Biochemist: A tryptophan sits one residue from the end of our target, a PARP-type domain-containing protein from Lachnospiraceae.

The target sequence is: MIELTDKKKKSLLEKYKERHGGCAICPGCKEYIRGSDELADVEYIKTKRGTEVFLHRGCFEKVWR

The starting nanobody is: QLQLVESGGGLVQAGGSMRLSCAASRNIDDYIMGWHRQAPGKQRELVAKFFRHLPHYADSVKGRFTISRDNTKNTVYLQMNSLKVEDTAVYYCAAVDLDTYENYWGQGTQVTVSS

Predicted structure:
């Protein structure tokens, strides 16, 4: 298990936003991912094929009913 | 074209335990893997799901059921303890591909809990 620092997550988030129209949306709650303090509760997921997902830790229950 | 095959279902007395297995035809690291169940006359409901290290459980099974995987195989398990008659259902293994959001379902395995 690898845990990213908030600093690293923020860097990944900013780069993601540059590629995706300026925003990142949690697929669970459908809200924007914001702020470095909120990033302690945000999971970053990258698939083998390169899909990137930012997900609030508490929103996993909503991603797939 | 992920294929999922459930096994391990059967008859068990209330208070007993049972372990279900789901064999996947390919690596499952980028799938949300889960177990759903459907009791007679009811809608299918999520029981547990798992993505890498992130489990989630329905409230009705928390503390009694554990979803896990074998890191060396494409296999997901559902350990069911302290079984109740209300747990009687067909249990389905299911998966969501995180790249495509396509859903895959197994054929189901019957679990019957007798009092």
């Amino acid at each position: 298990m690898i845990e990213l620092t908030d600093k690293k997550k923020k860097s990944l988030l900013e780069k993601y936003k540059e590629r995706h129209g300026g925003c990142a949306i949690c697929p669970g709650c459908k809200e924007y991912i914001r702020g470095s303090d909120e990033l302690a509760d945000v999971e970053y997921i990258k698939t083998k094929r390169g899909t990137e997902v930012f997900l609030h830790r508490g929103c996993f229950e909503k991603v797939w009913r | 074209q992920l294929q999922l095959v459930e096994s391990g279902g059967g008859l068990v007395q209330a208070g007993g335990s049972m372990r279900l297995s789901c064999a996947a035809s390919r690596n499952i690291d980028d799938y949300i893997m889960g177990w759903h169940r459907q009791a007679p006359g009811k809608q299918r409901e999520l029981v547990a799901k798992f993505f890498r290290h992130l489990p989630h459980y329905a409230d009705s099974v928390k503390g009694r059921f554990t979803i896990s995987r074998d890191n060396t195989k494409n296999t997901v398990y559902l350990q069911m303890n302290s079984l109740k008659v209300e747990d009687t259902a067909v249990y389905y293994c299911a998966a969501v591909d995180l790249d495509t959001y396509e859903n895959y379902w197994g054929q189901g395995t019957q679990v019957t809990v007798s009092s």

How do they meet?

Structural biologist: That tryptophan is W64, numbering each chain sequentially rather than by an antibody scheme. With target I45 and F60, it forms a hydrophobic surface beside a polar stretch containing T47, K48 and R49. All three binder CDR loops reach this site. These binders have not been made or tested, so every structure and outcome is a prediction.

Biochemist: What does I32E+K49V+F51Y do?

Structural biologist: Predicted binding is weaker than for the start, our initial reference. In CDR1, I32 rests against target F60 and W64, whereas glutamate only grazes W64. In CDR2, valine loses the lysine's hydrogen bonds to the target backbone at F60 and E61. These losses may outweigh the tyrosine's new hydrogen bond to target E43.

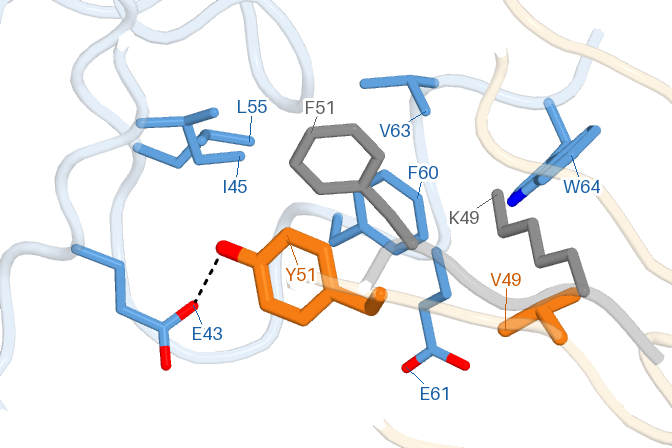
K49V and F51Y near target E43, I45, F60, E61 and W64, with old side chains gray, new ones orange and target residues blue. Only one of the repeated predictions is pictured each time, with dashes for its possible hydrogen bonds; a bond that most other predictions lack is treated as absent in the text.

Biochemist: And I32L+G34W+L98V?

Structural biologist: That is expected to reduce affinity greatly, and no reliable binding arrangement emerges. The substitutions alter I32's fit against target F60 and W64, and shorten CDR3's L98, which meets target T47. Tryptophan in place of CDR1's tiny G34 might also cause crowding.

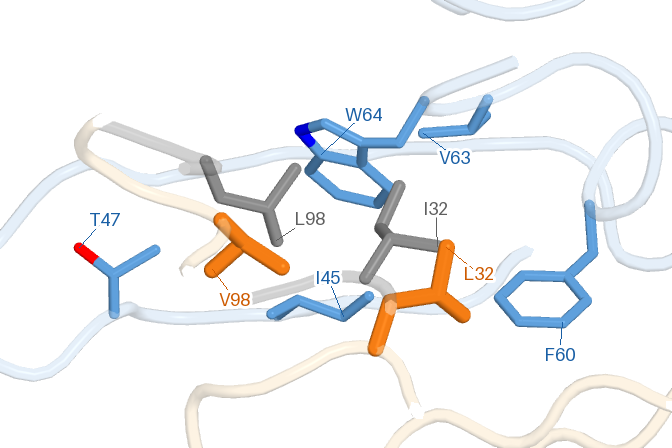
L98V and I32L near target T47, F60 and W64.

Biochemist: What about V96A alone, in CDR3?

Structural biologist: It is predicted to bind far more weakly. Valine lies against target W64, and with alanine the binder cannot be placed with confidence. In this sequence, losing two methyl groups may leave the tryptophan poorly supported.

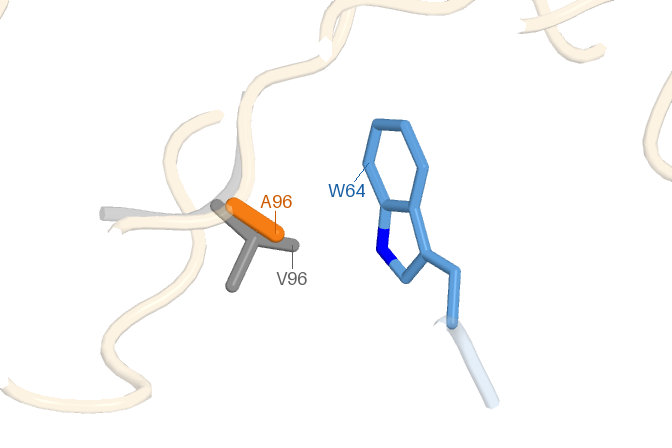
V96A beside target W64.

Biochemist: How does I32L+V96W+D97L fare?

Structural biologist: Predicted binding is much weaker, with no dependable pose. Binder I32 and V96 both touch target W64, so reshaping one and enlarging the other could spoil that fit. The variant also removes CDR3's D97, a negative charge just within reach of target R49.

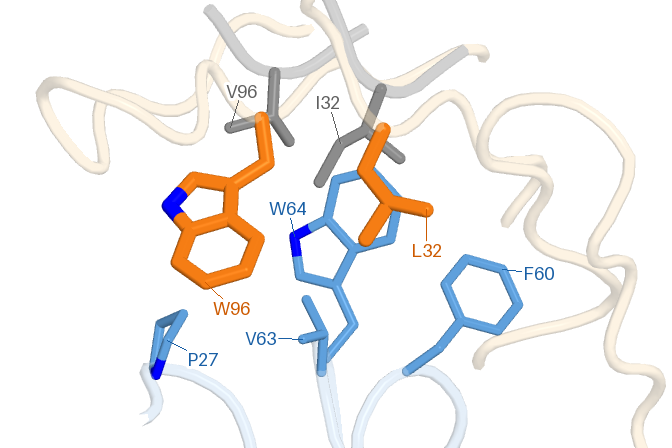
I32L and V96W near target F60, V63 and W64.

Biochemist: And D29P+I32R+L54F?

Structural biologist: A large drop in affinity is expected, and the geometry is uncertain. Proline cannot keep the salt bridge from CDR1's D29 to target K48, arginine brings charge to a hydrophobic contact, and phenylalanine adds bulk where CDR2's L54 meets target E43 and F60. Any could contribute.

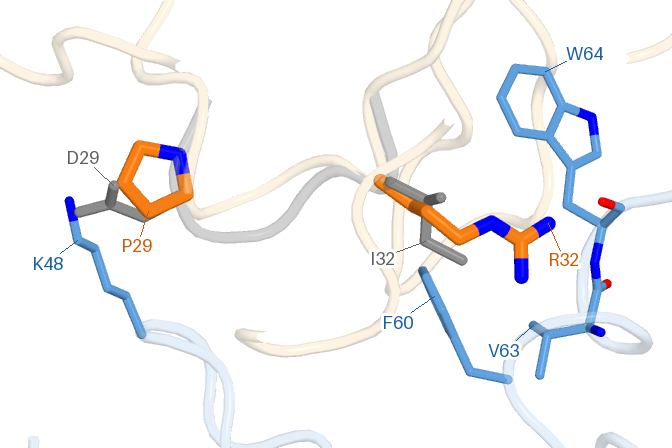
I32R and D29P near target K48, F60 and W64, with the variant laid onto the reference pose.

Biochemist: What happens with F50Y+H56F+L98H?

Structural biologist: This variant is predicted to bind much more weakly. In the reference, CDR2's F50 only brushes target F60, H56 lies against target F60 and E61, and L98 meets target T47. Without a credible pose for the variant, the cause stays unclear.

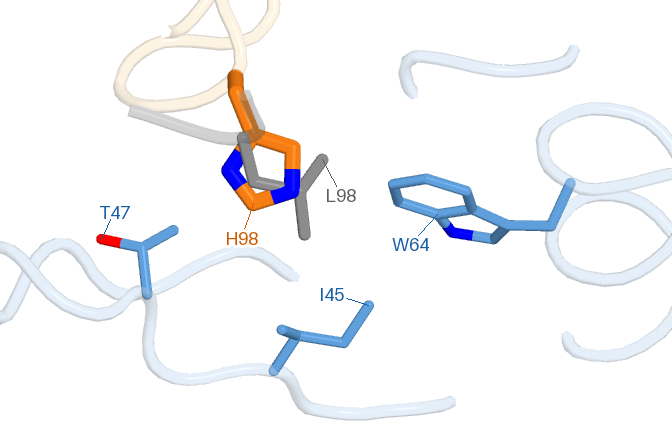
L98H near target I45, T47 and W64.

Biochemist: What about R52Y, in CDR2?

Structural biologist: Predicted binding is far weaker. Arginine hydrogen-bonds to the backbone of target K46, while the tyrosine variant has no settled placement. A rigid ring probably cannot reproduce the reach of that long, flexible donor.

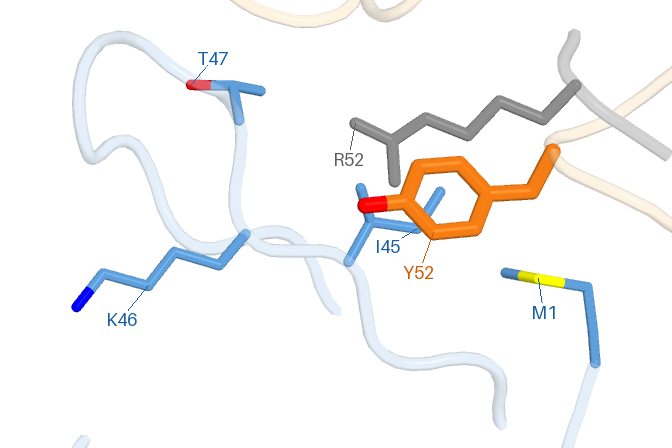
R52Y near target I45, K46 and T47.

Biochemist: And M33F+F51Y+N103I?

Structural biologist: It is expected to reduce affinity sharply, leaving no trustworthy pose. Tyrosine adds a hydroxyl where F51 meets the nonpolar target residues I45 and F60. Neither M33 in CDR1 nor N103 in CDR3 steadily touches the target, though replacing them might alter loop shape.

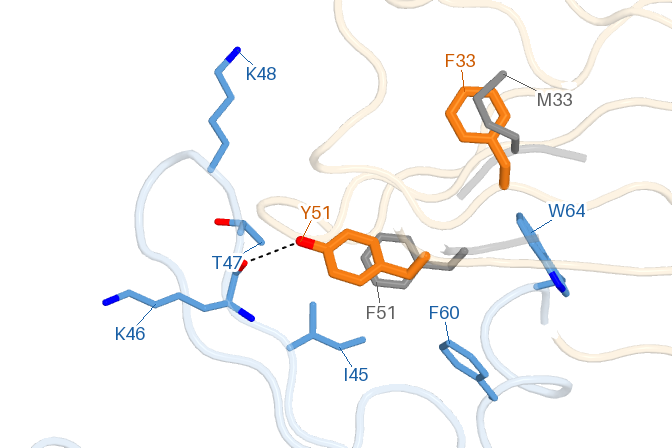
F51Y and M33F near target I45, T47, F60 and W64.

Biochemist: How does N27D+I32F+P55L fare?

Structural biologist: Predicted binding is stronger, and this becomes the reference. In CDR1, aspartate turns a hydrogen bond with target K48 into a salt bridge, and phenylalanine reaches target V63 as well as F60 and W64. CDR2 position 55 only skims target F60 with either residue. No substitution can take the credit alone.

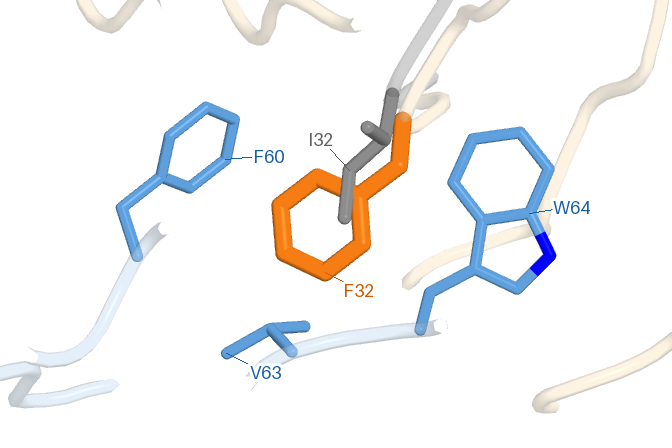
I32F beside target F60, V63 and W64.

Biochemist: What if F32I restores the isoleucine?

Structural biologist: That is expected to enhance affinity, so the reference now carries just N27D+P55L. Position 32 gives up target V63 but keeps F60 and W64. Binder L98 and Y101 gain contact with W64, although binder K49 loses some contacts. The smaller residue may let CDR3 settle closer to the tryptophan.

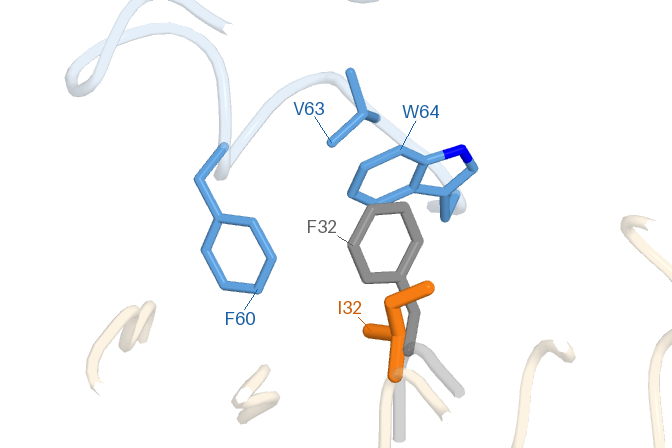
F32I beside target F60, V63 and W64.

Biochemist: And D30N, in CDR1?

Structural biologist: It is predicted to bind more weakly. Both residues hydrogen-bond to the backbone of target K48, but asparagine leans on K48 instead of T47. Losing a negative charge near target K48 and R49 plausibly matters.

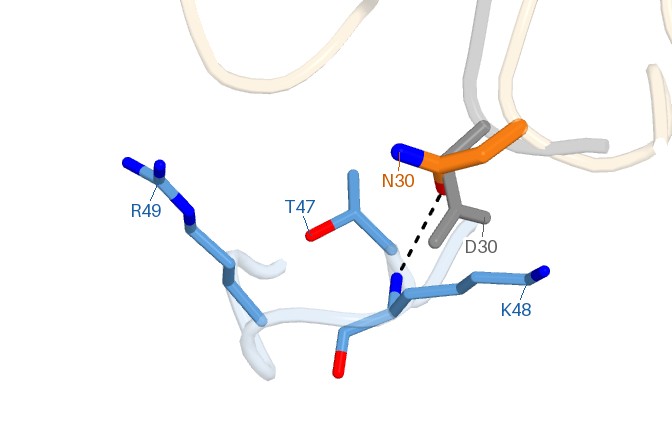
D30N beside target T47, K48 and R49.

Biochemist: What does D27N+F51L+V96A do?

Structural biologist: The variant is predicted to bind more tightly and becomes the reference. Position 27 loses its salt bridge, while L51 keeps contact with target I45 and F60, and A96 with W64. Binder L98 and Y101 leave that tryptophan, but framework H36 now meets it, and binder K49 gains hydrogen bonds to the target backbone at E61 and W64. Smaller side chains may permit a different seating. Given the result for V96A alone, its effect appears to depend on the surrounding sequence.

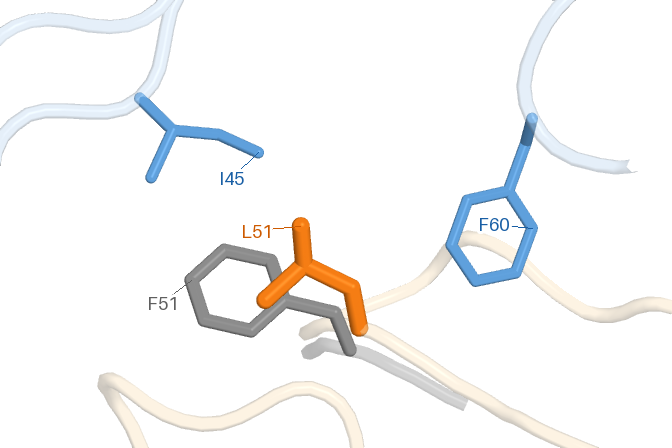
F51L beside target I45 and F60.

Biochemist: What about D30Q+K49R+H53N?

Structural biologist: Predicted binding is much weaker, with no convincing arrangement. Reference K49 hydrogen-bonds to the target backbone at F60, E61, V63 and W64, around a helix end where arginine's broad, flat tip may fit poorly. The hydrogen bonds from D30 to target K48 and from CDR2's H53 to target E43 are also at stake.

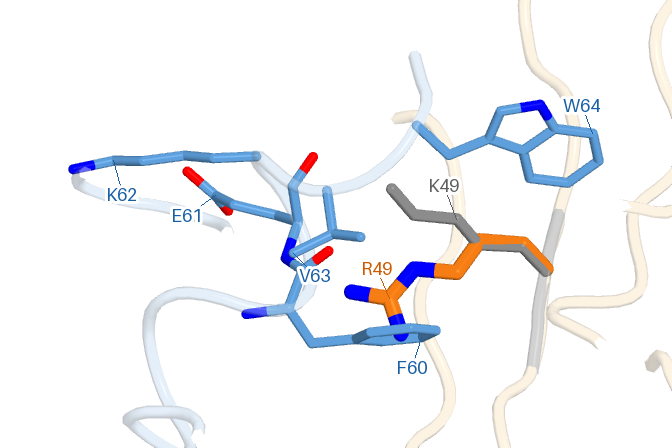
K49R near target F60 through W64, with the variant laid onto the reference pose.

Biochemist: And D30I+G34I+D99E?

Structural biologist: Expected affinity falls steeply. I30 still touches target T47 but lacks the charge and the hydrogen bond to K48. In CDR3, E99 keeps hydrogen bonds to target T47 and T51 and adds a salt bridge to R49. I34 hardly touches target W64, while binder H36 and K49 lose their packing there, and K49 nears the like-charged target R65. Those costs seem to exceed the gain.

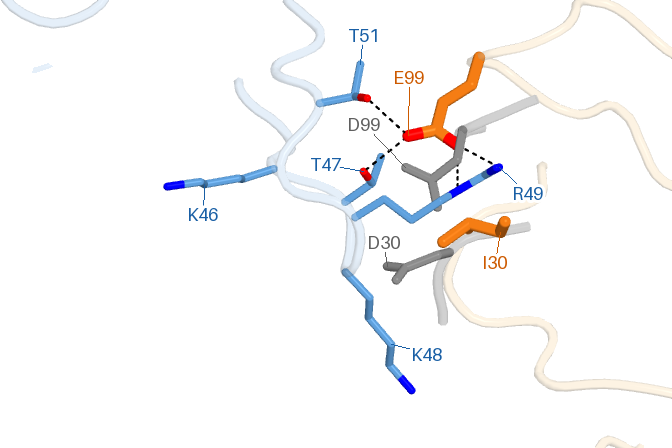
D99E and D30I near target T47, K48, R49 and T51.

Biochemist: How does L54I+L55V+L98E fare?

Structural biologist: It is predicted to bind far more weakly. I54 adds contact with target I45, V55 stays peripheral, and E98 gains hydrogen bonds to target K48 and W64. However, binder D30 loses its hold on target T47 and K48, and H36 leaves W64. The new glutamate may be competing with D30 for the same stretch of backbone.

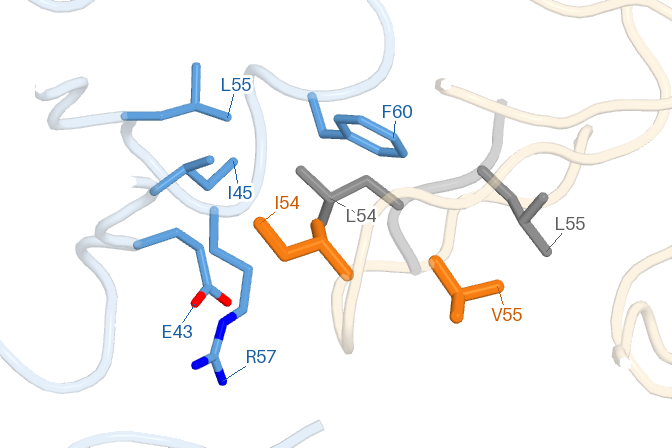
L54I and L55V near target E43, I45 and F60.

Biochemist: What happens with F50I+R52S+D99H?

Structural biologist: Predicted binding is weaker, and the binder shifts. Serine touches target I45 but loses arginine's bond to the K46 backbone. H99 gives up the hydrogen bonds to target T47 and T51, bonding through its own backbone to target K30 instead. Position 50 remains marginal. Losing both polar anchors could explain the movement.

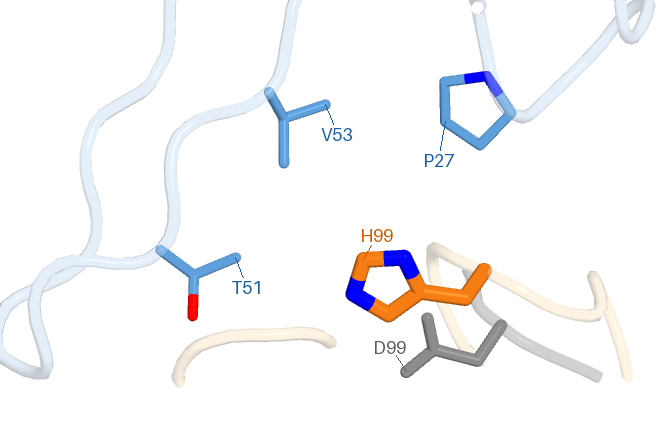
D99H near target P27, T51 and V53, with the reference binder laid onto the new pose.

Biochemist: And G34A+A95L+N103D?

Structural biologist: That is expected to reduce affinity. Positions 34 and 95 lose their faint contact with target W64, and position 103 trades a hydrogen bond to W64 for a salt bridge with target R65. Binder K49 also loses W64, and R52 its backbone bond. New contacts with target K48 and R65 apparently do not compensate.

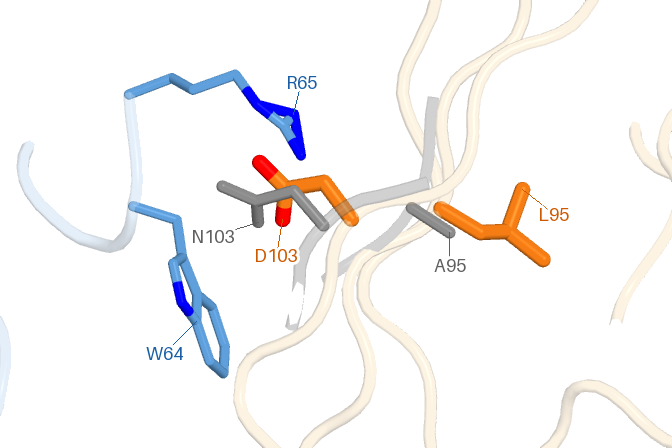
N103D and A95L near target W64 and R65.

Biochemist: What about L51I?

Structural biologist: Predicted binding is essentially unchanged, so the reference keeps leucine. Both isomers rest against target I45 and F60, suggesting that this hydrophobic contact tolerates either branching pattern.

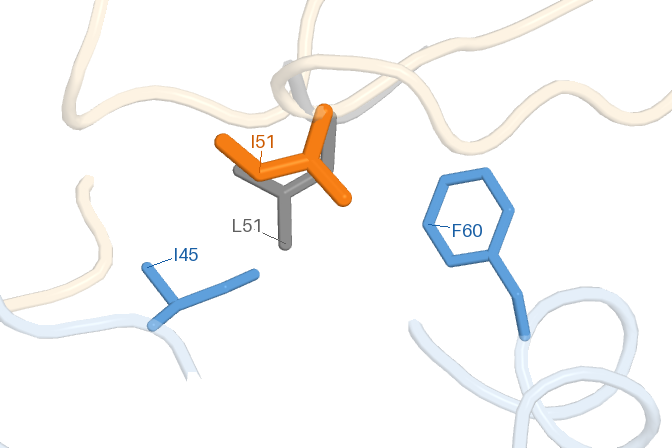
L51I beside target I45 and F60.

Biochemist: Which design comes out best overall?

Structural biologist: The one carrying F51L+P55L+V96A, whose predicted binding is far stronger than the start's, with a confidently modelled interface.

Its sequence is: QLQLVESGGGLVQAGGSMRLSCAASRNIDDYIMGWHRQAPGKQRELVAKFLRHLLHYADSVKGRFTISRDNTKNTVYLQMNSLKVEDTAVYYCAAADLDTYENYWGQGTQVTVSS

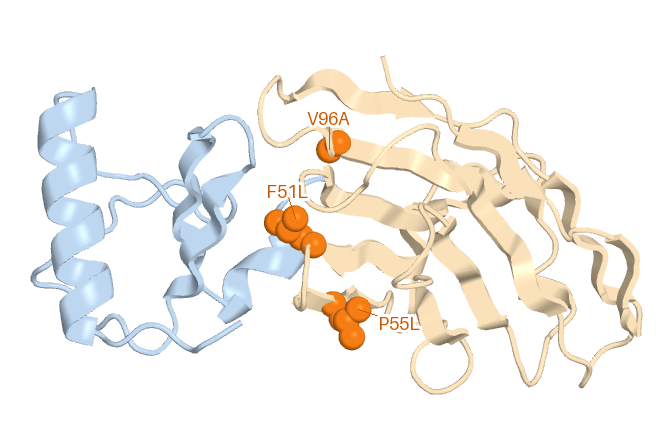
The final complex, with the target pale blue, the binder pale orange and side chains that differ from the start as orange spheres.

Biochemist: So what does this target want from a binder?

Structural biologist: The predictions favor modest aliphatic side chains against its hydrophobic surface: isoleucine at binder position 32 against target F60 and W64, leucine or isoleucine at 51 against I45 and F60, and leucine at 54. Binder H36, A94, A96 and N103 surround target W64, though alanine at 96 is favored only in the company of L51 and L55.

They also favor specific polar anchors: lysine at 49 and arginine at 52 for the target backbone, aspartate at 30 beside target K48, and aspartate at 99 for target T47 and T51. The evidence is cleanest at 30 and 52, where single substitutions weaken predicted binding. Combinations that put charge at 32 or 98, add bulk at 34 or 96, or gain a salt bridge at the expense of backbone hydrogen bonds and packing around target W64 are disfavored.